How does a small protein grip a surface where positive charges, negative charges and greasy side chains sit close together? Each charge it covers needs a partner to make up for lost water, while each nonpolar patch needs a shape that fits. A site built from strands and loops on a bacterial ATP-dependent zinc protease poses this problem for a 72-residue helical minibinder.

The target sequence is: MARRKKTPTPIGWREWIVLPDLCPTPIKVKVDTGARTSALHAFRLRVNDNGGQPYATFEIHPHQRSREDSVRVRADVIGYKRVRSSNGKAERRPVIVTTARMGDREWPIEVTLTRRQEMGYRMLLGRSAMRQAFTVNPGRSFLLGVPSEIEP

The starting binder is: NKKLRLFKRRAKKVRKAVAVIRKGLHKFFKKAKRAAKGLGSKKAQRRVLYNKLIALERLEDMEDYLIEQLKQ

The two are predicted to dock like this:
Amino acid sequence: MARRKKTPTPIGWREWIVLPDLCPTPIKVKVDTGARTSALHAFRLRVNDNGGQPYATFEIHPHQRSREDSVRVRADVIGYKRVRSSNGKAERRPVIVTTARMGDREWPIEVTLTRRQEMGYRMLLGRSAMRQAFTVNPGRSFLLGVPSEIEP
Amino acid sequence: NKKLRLFKRRAKKVRKAVAVIRKGLHKFFKKAKRAAKGLGSKKAQRRVLYNKLIALERLEDMEDYLIEQLKQ
């Protein structure tokens, strides 16, 4: 008798993620179980919060060591979160919501926008984005492969 | 100090050499992407993207390895 197949999806300590509403190029994301909220490195980040709906404009650089395939985007800011950076200094980061796609899953995530690269990665995936959907294998990378193409 | 300055100079040379290769990879895969689009094959386009990401990842690993060796 076949065993149940409804366990959380195994992922590596890093994966390819697509943020289809922001950037069509996959981004290398590091799993960060030590953080509740995901973080995205936002280049040339500008925040407009002058009484209307707050928003941010910024660049996403999907490749770790190149400006190729970079895009400039706008996203509504739903709030701010105080976080401690790796150098111990507190900072106030805007928070956005965007669609994430990893493997065959697509779901909304909250993401803080940071002006700094975190541990050499463009993006960190926090616990809130993972919930109970994934298990993490610290010895593997890219278990989900390249995300599926968006259906036309 | 002098040891740090020597490391930084050598690391800069490594990063510059690797950057030339990285630019070449981006150019190569841009051409491959256009070819796959011309065939009208979404499978080929996905394969080109997969190979590009793998190649870039391997190059980053090599760059990191070479820089780490300079600390020895």

All structures and binding outcomes here are computed, and none has been tested by experiment. Each step makes one change to the binder and is compared with the baseline, the best design so far.

Does R46→L compromise binding relative to the starting design? Yes, predicted binding falls sharply. R46, on the binder's second helix, hydrogen-bonds to the backbone of target V146. Leucine's side chain cannot do that, which may be why the variant has no reliable placement on the target.

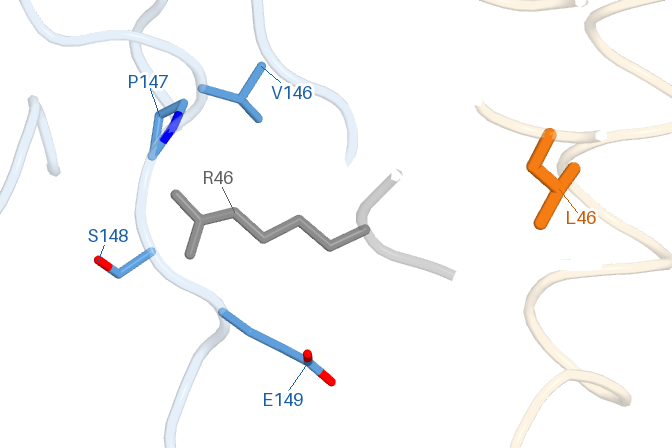
R46→L is overlaid on the baseline pose, with the old side chain gray, the new one orange, and target V146, P147, S148 and E149 blue. Dashes in these pictures mark polar contacts in a single prediction; the discussion ignores those that don't recur across predictions.

Does E60→D retain, exceed or fall short of the baseline's binding? It is predicted to exceed it. On helix 2, E60 forms a salt bridge with target K28 and lies against Q64 and R65. The shorter aspartate keeps a backbone hydrogen bond to target R65 and moves its salt bridge to that arginine, suggesting that a shorter reach suits this spot. D60 joins the baseline.

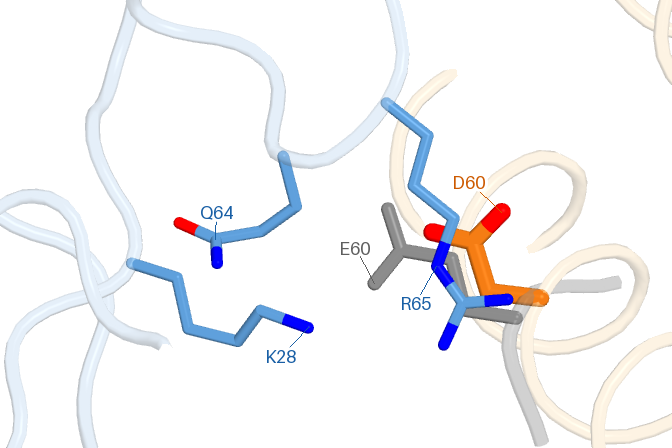
E60→D is shown with target K28, Q64 and R65.

Should R46→I be avoided? Yes, modelled binding drops steeply. In this baseline, binder R46 rests against target S148, whereas the isoleucine variant cannot be placed with confidence. As with leucine, a short hydrocarbon seems a poor substitute for a long polar chain beside this loop.

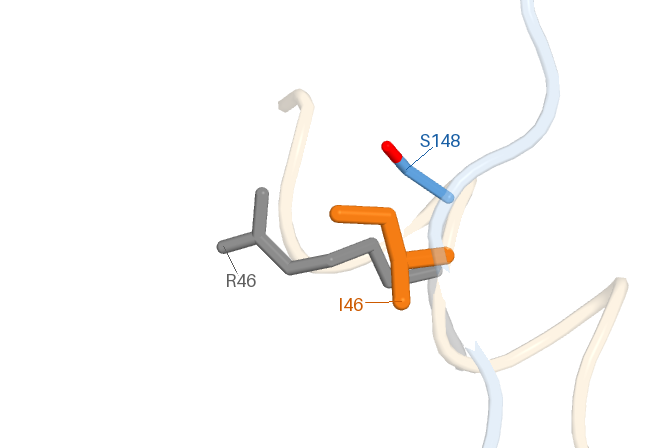
R46→I is overlaid on the baseline pose beside target S148.

What does H26→K do to complex formation? It is predicted to disfavor it strongly. H26, on the binder's first helix, sits against target H63 and E68. Lysine might seem a natural partner for that glutamate, but no convincing complex emerges, so the ring's shape may matter more than added charge.

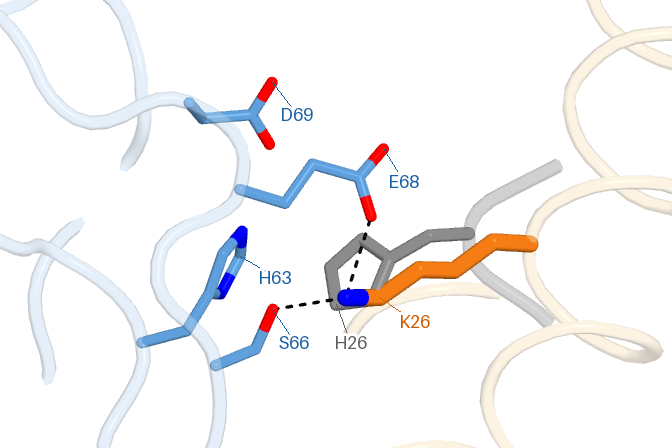
H26→K is shown with target H63, S66, E68 and D69.

Does L56→S compromise binding? Yes, severely, according to the prediction. L56 on helix 2 only grazes target H63, yet serine leaves the binder's position uncertain. So light a contact does not explain so large a loss.

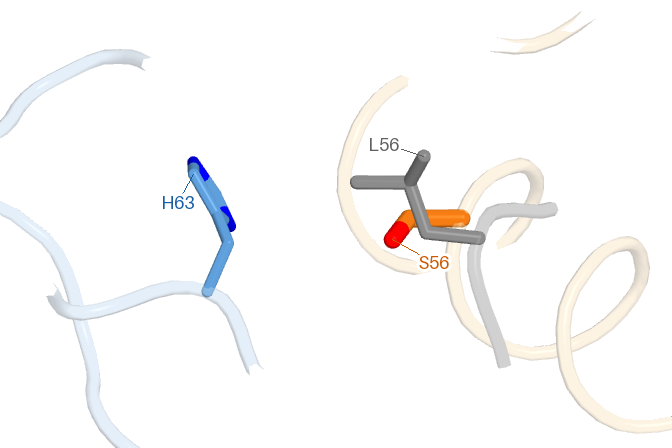
L56→S is shown beside target H63.

Does L53→R match, beat or trail the baseline? Its predicted binding trails far behind. L53 on helix 2 nestles against a hydrophobic patch formed by target W16, P26 and V146. Arginine gives no dependable bound arrangement, probably because burying a charge there is costly.

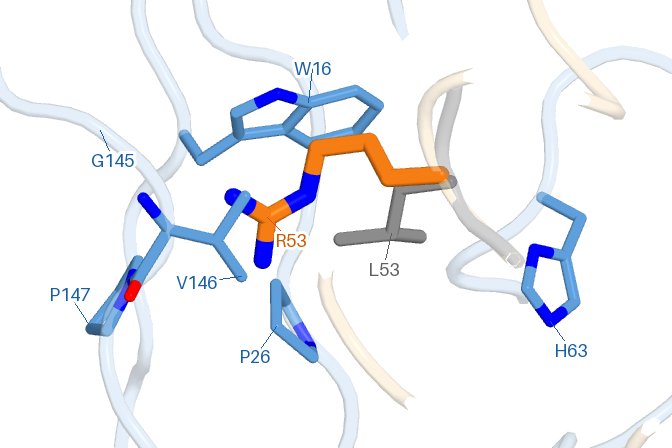
L53→R is overlaid on the baseline pose near target W16, P26, H63 and V146.

Is E63→Y a change to avoid? Yes, computed binding is much worse. Binder E63, on helix 2, forms a salt bridge with target R65. Tyrosine trades that charge for a bulky neutral ring, a plausible reason why the model finds no clear way to dock it.

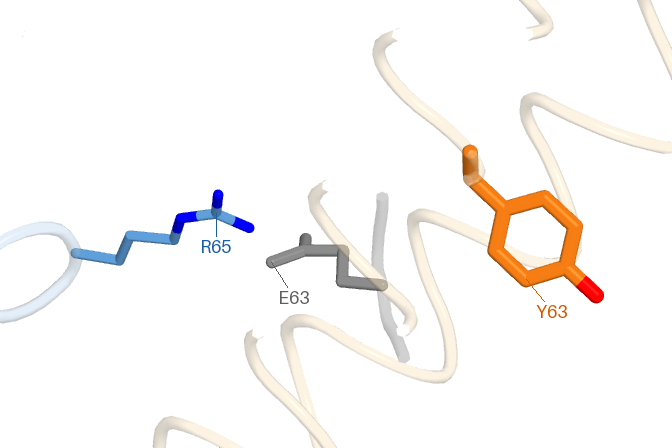
E63→Y is overlaid on the baseline pose beside target R65.

How does E57→Y affect complex formation? The complex is predicted to be less favored. E57 on helix 2 makes salt bridges with target strand residues R14 and K28, while tyrosine leans on target F142 instead. Binder D61 picks up the bridge to R14, but binder L49 loses touch with target V146. The ring apparently does not repay the lost polar contacts.

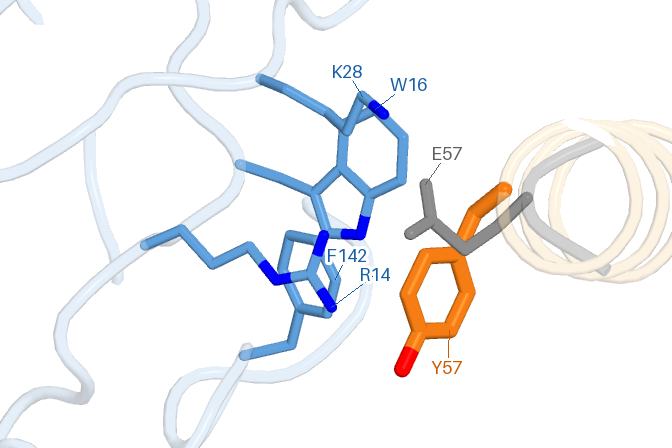
E57→Y is shown with target R14, W16, K28 and F142.

Does L56→Y weaken binding? Yes, it is predicted to. Tyrosine presses against target H63, which leucine only brushes, but binder H26 loses its own contact with that histidine. The larger ring may gain its place at the expense of a more useful one.

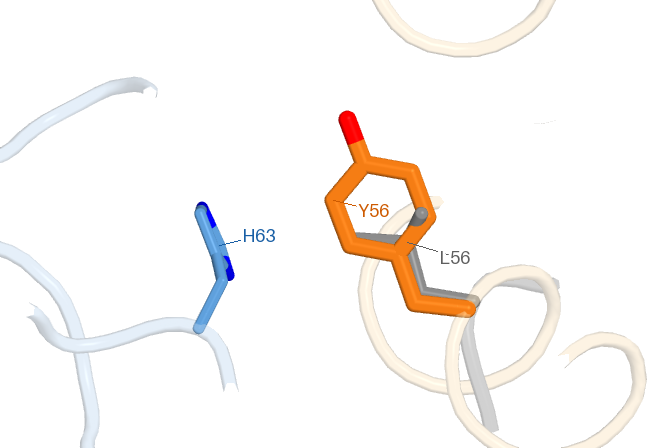
L56→Y is shown beside target H63.

Does K52→N keep, exceed or fall short of the baseline's binding? It falls short in the prediction. K52 on helix 2 pairs with target D69, whereas the shorter, neutral asparagine makes no lasting target contact. A new hydrogen bond from binder H26 to target S66 seems too little to replace the salt bridge.

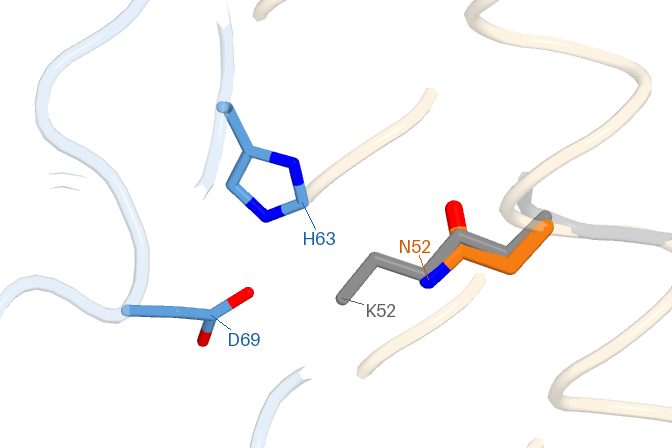
K52→N is shown with target H63 and D69.

Should R22→L be avoided? Yes, expected binding drops a long way. R22 on helix 1 lies against target R65, putting like charges close together. Leucine would remove that repulsion, yet it yields no trustworthy pose. Arginines can stack on one another, but these contacts do not settle why the loss is so large.

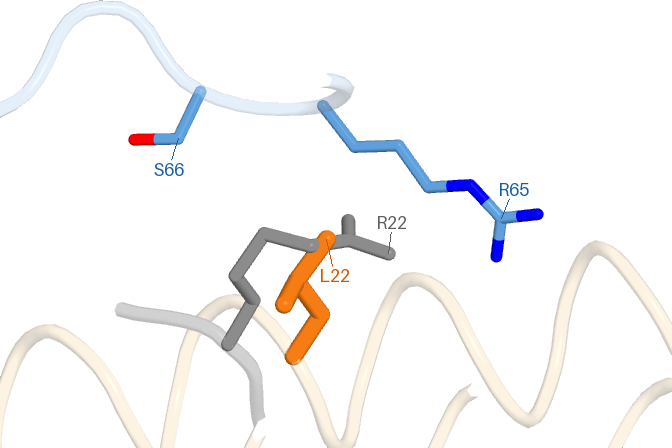
R22→L is shown with target R65 and S66.

What happens to complex formation with L49→Y? It is predicted to be heavily disfavored. L49 on helix 2 fits among target P26, V146 and E149. With tyrosine there is no well-defined complex, perhaps because a rigid ring cannot fit the same space.

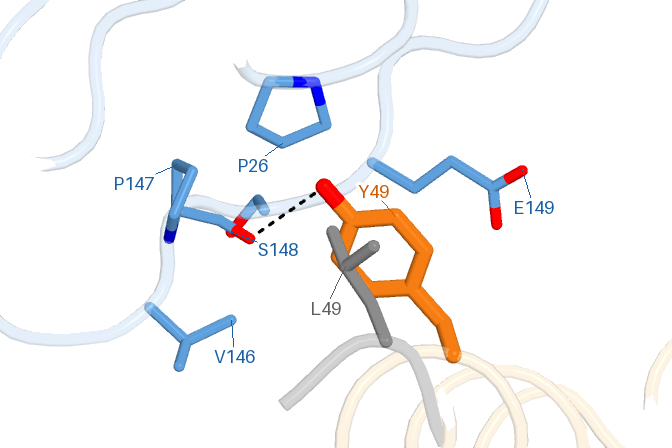
L49→Y is shown near target P26, V146 and E149.

Does E63→V compromise binding? Yes, the predicted loss is large. Valine cannot keep binder E63's salt bridge to target R65, and the docking becomes uncertain. Small and large neutral replacements both fare badly, which points to the missing charge.

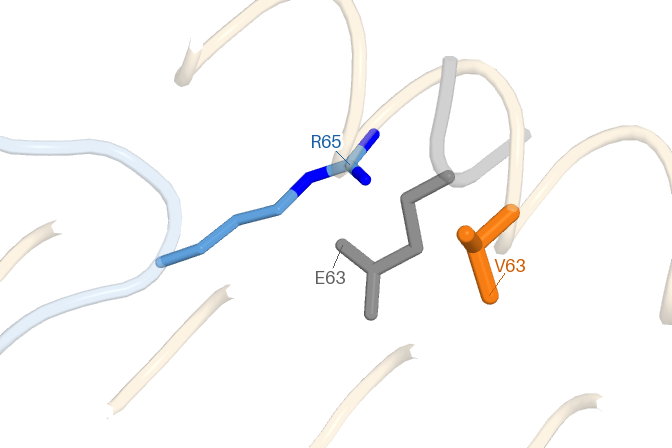
E63→V is overlaid on the baseline pose beside target R65.

Does L53→Q hold level with the baseline, pass it or fall behind? Its modelled binding falls behind. Glutamine touches the same target residues as leucine, W16, P26 and V146, and binder E57 gains contact with target F142. The likely cost is holding a polar amide against a greasy surface.

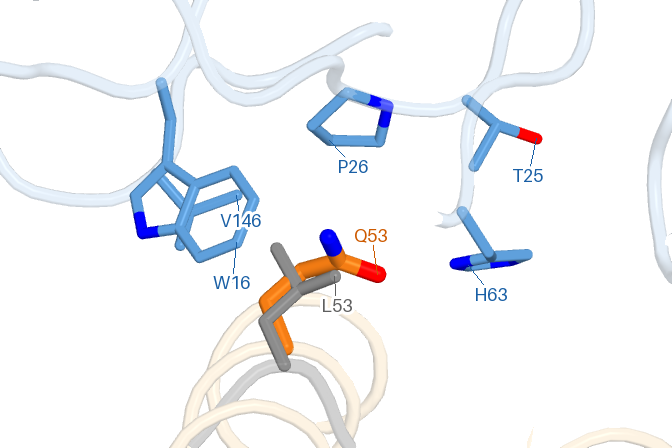
L53→Q is shown near target W16, P26 and V146.

Should L49→H be avoided? Yes, predicted binding plunges. Where leucine tucks against target P26, V146 and E149, histidine leaves the binder without a settled position. Like tyrosine, it brings a flat, partly polar ring to a spot that seems to prefer a flexible hydrocarbon.

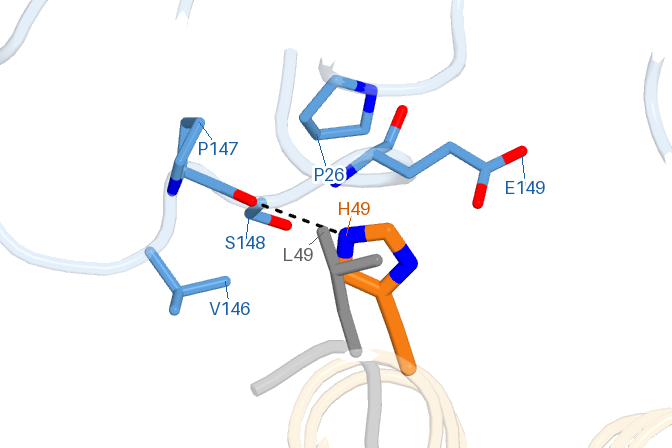
L49→H is shown near target P26, V146 and E149.

What does L53→I do to complex formation? It is predicted to favor it. Isoleucine keeps leucine's contacts with target W16, P26 and V146, remaining nonpolar but branching closer to the backbone. Binder E57 now also meets target W16 and F142, although binder L49 lets go of target V146. The new shape may seat the helix better, and I53 is carried forward with D60.

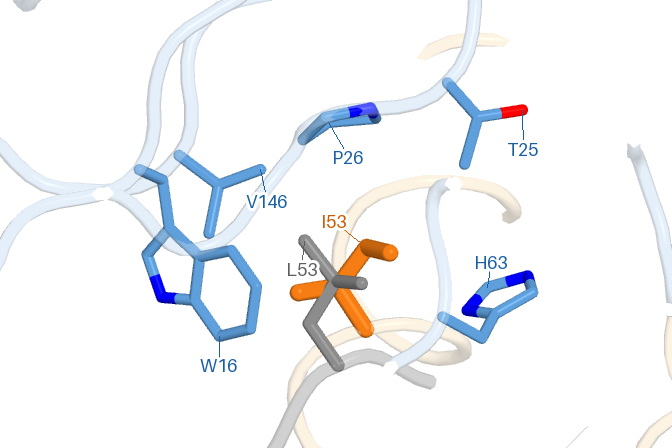
L53→I is shown near target W16, P26 and V146.

Does H26→Q compromise binding? Yes, computed binding is far weaker. Binder H26 touches both target H63 and E68, while glutamine keeps only the contact with E68. Together with the lysine result, this suggests that a flexible chain cannot stand in for the ring against target H63.

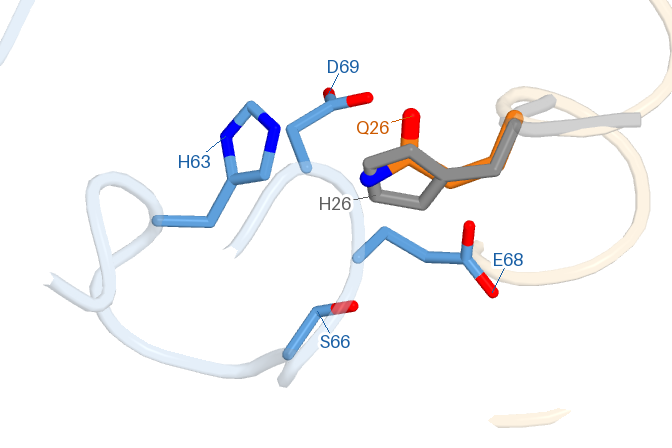
H26→Q is shown with target H63, S66, E68 and D69.

Does E57→N retain, exceed or fall short of the baseline's binding? It exceeds it in the prediction. Asparagine gives up glutamate's salt bridges to target R14 and K28, but it hydrogen-bonds to K28 and stays against target W16 and F142. Nearby binder acids take over the charges: D61 pairs with R14, and D60 switches from target R65 to K28. Binder L56 also settles against target H63. Unlike tyrosine, the small amide keeps a polar link, and it may let its neighbors draw closer. N57 joins the baseline.

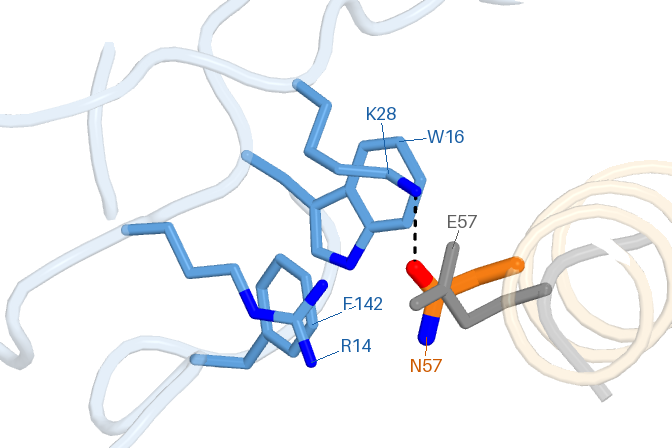
E57→N is shown with target R14, W16, K28 and F142.

Should K30→R be avoided? No, it boosts predicted binding. K30 on the binder's first helix forms a salt bridge with target E68, and arginine keeps it. Elsewhere, binder D60 trades its close packing against target R65 for a renewed salt bridge, and binder E63 now rests against that arginine too. Arginine's broad charged tip may hold E68 with better geometry, and R30 is kept.

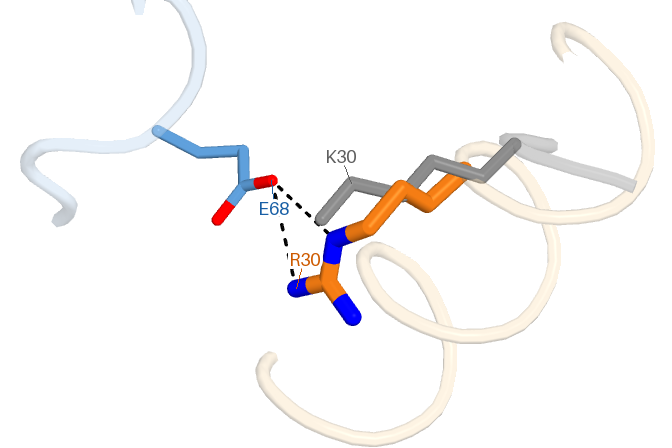
K30→R is shown beside target E68.

The best design overall combines E60→D, L53→I, E57→N and K30→R. Its predicted binding is far better than that of the starting binder, and its interface is modelled with confidence.

The final sequence is: NKKLRLFKRRAKKVRKAVAVIRKGLHKFFRKAKRAAKGLGSKKAQRRVLYNKIIALNRLDDMEDYLIEQLKQ

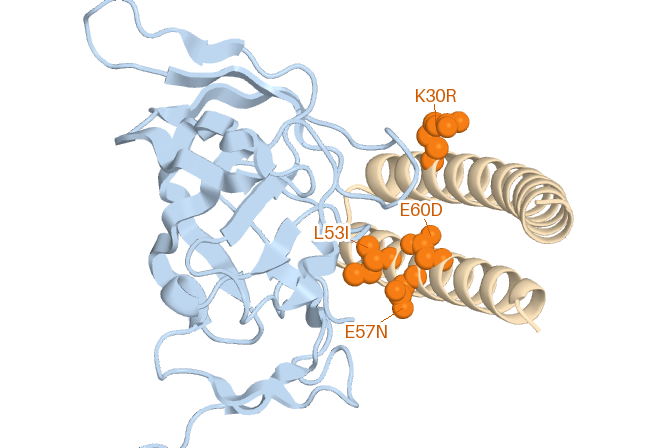
The whole final complex is shown with the target pale blue, the binder pale orange, and the side chains that differ from the start as orange spheres.

So what does this target want from a binder? The predictions favor a second helix that lays branched, nonpolar side chains on the greasy patch: isoleucine at binder position 53 against target W16, P26 and V146, and leucine at 49 beside target P26. Polar or charged residues at 53 and rings at 49 are disfavored. At binder position 56, leucine does better than either small serine or bulky tyrosine.

Around that patch, the predictions favor paired charges. Binder acids D60, D61, E63 and D64 face target R14, K28 and R65, with the shorter acid preferred at 60 and a small polar amide next to them at 57. Binder K52 meets target D69, and arginine at binder position 30 suits target E68 better than lysine does.

At the edges, the predictions favor keeping the ring of binder H26 against target H63, along with the binder's arginines at 22 and 46. The changes to avoid are swapping those arginines for hydrocarbons, replacing the histidine with a flexible chain, putting a large ring at 57, and stripping the charge from binder positions 52 or 63.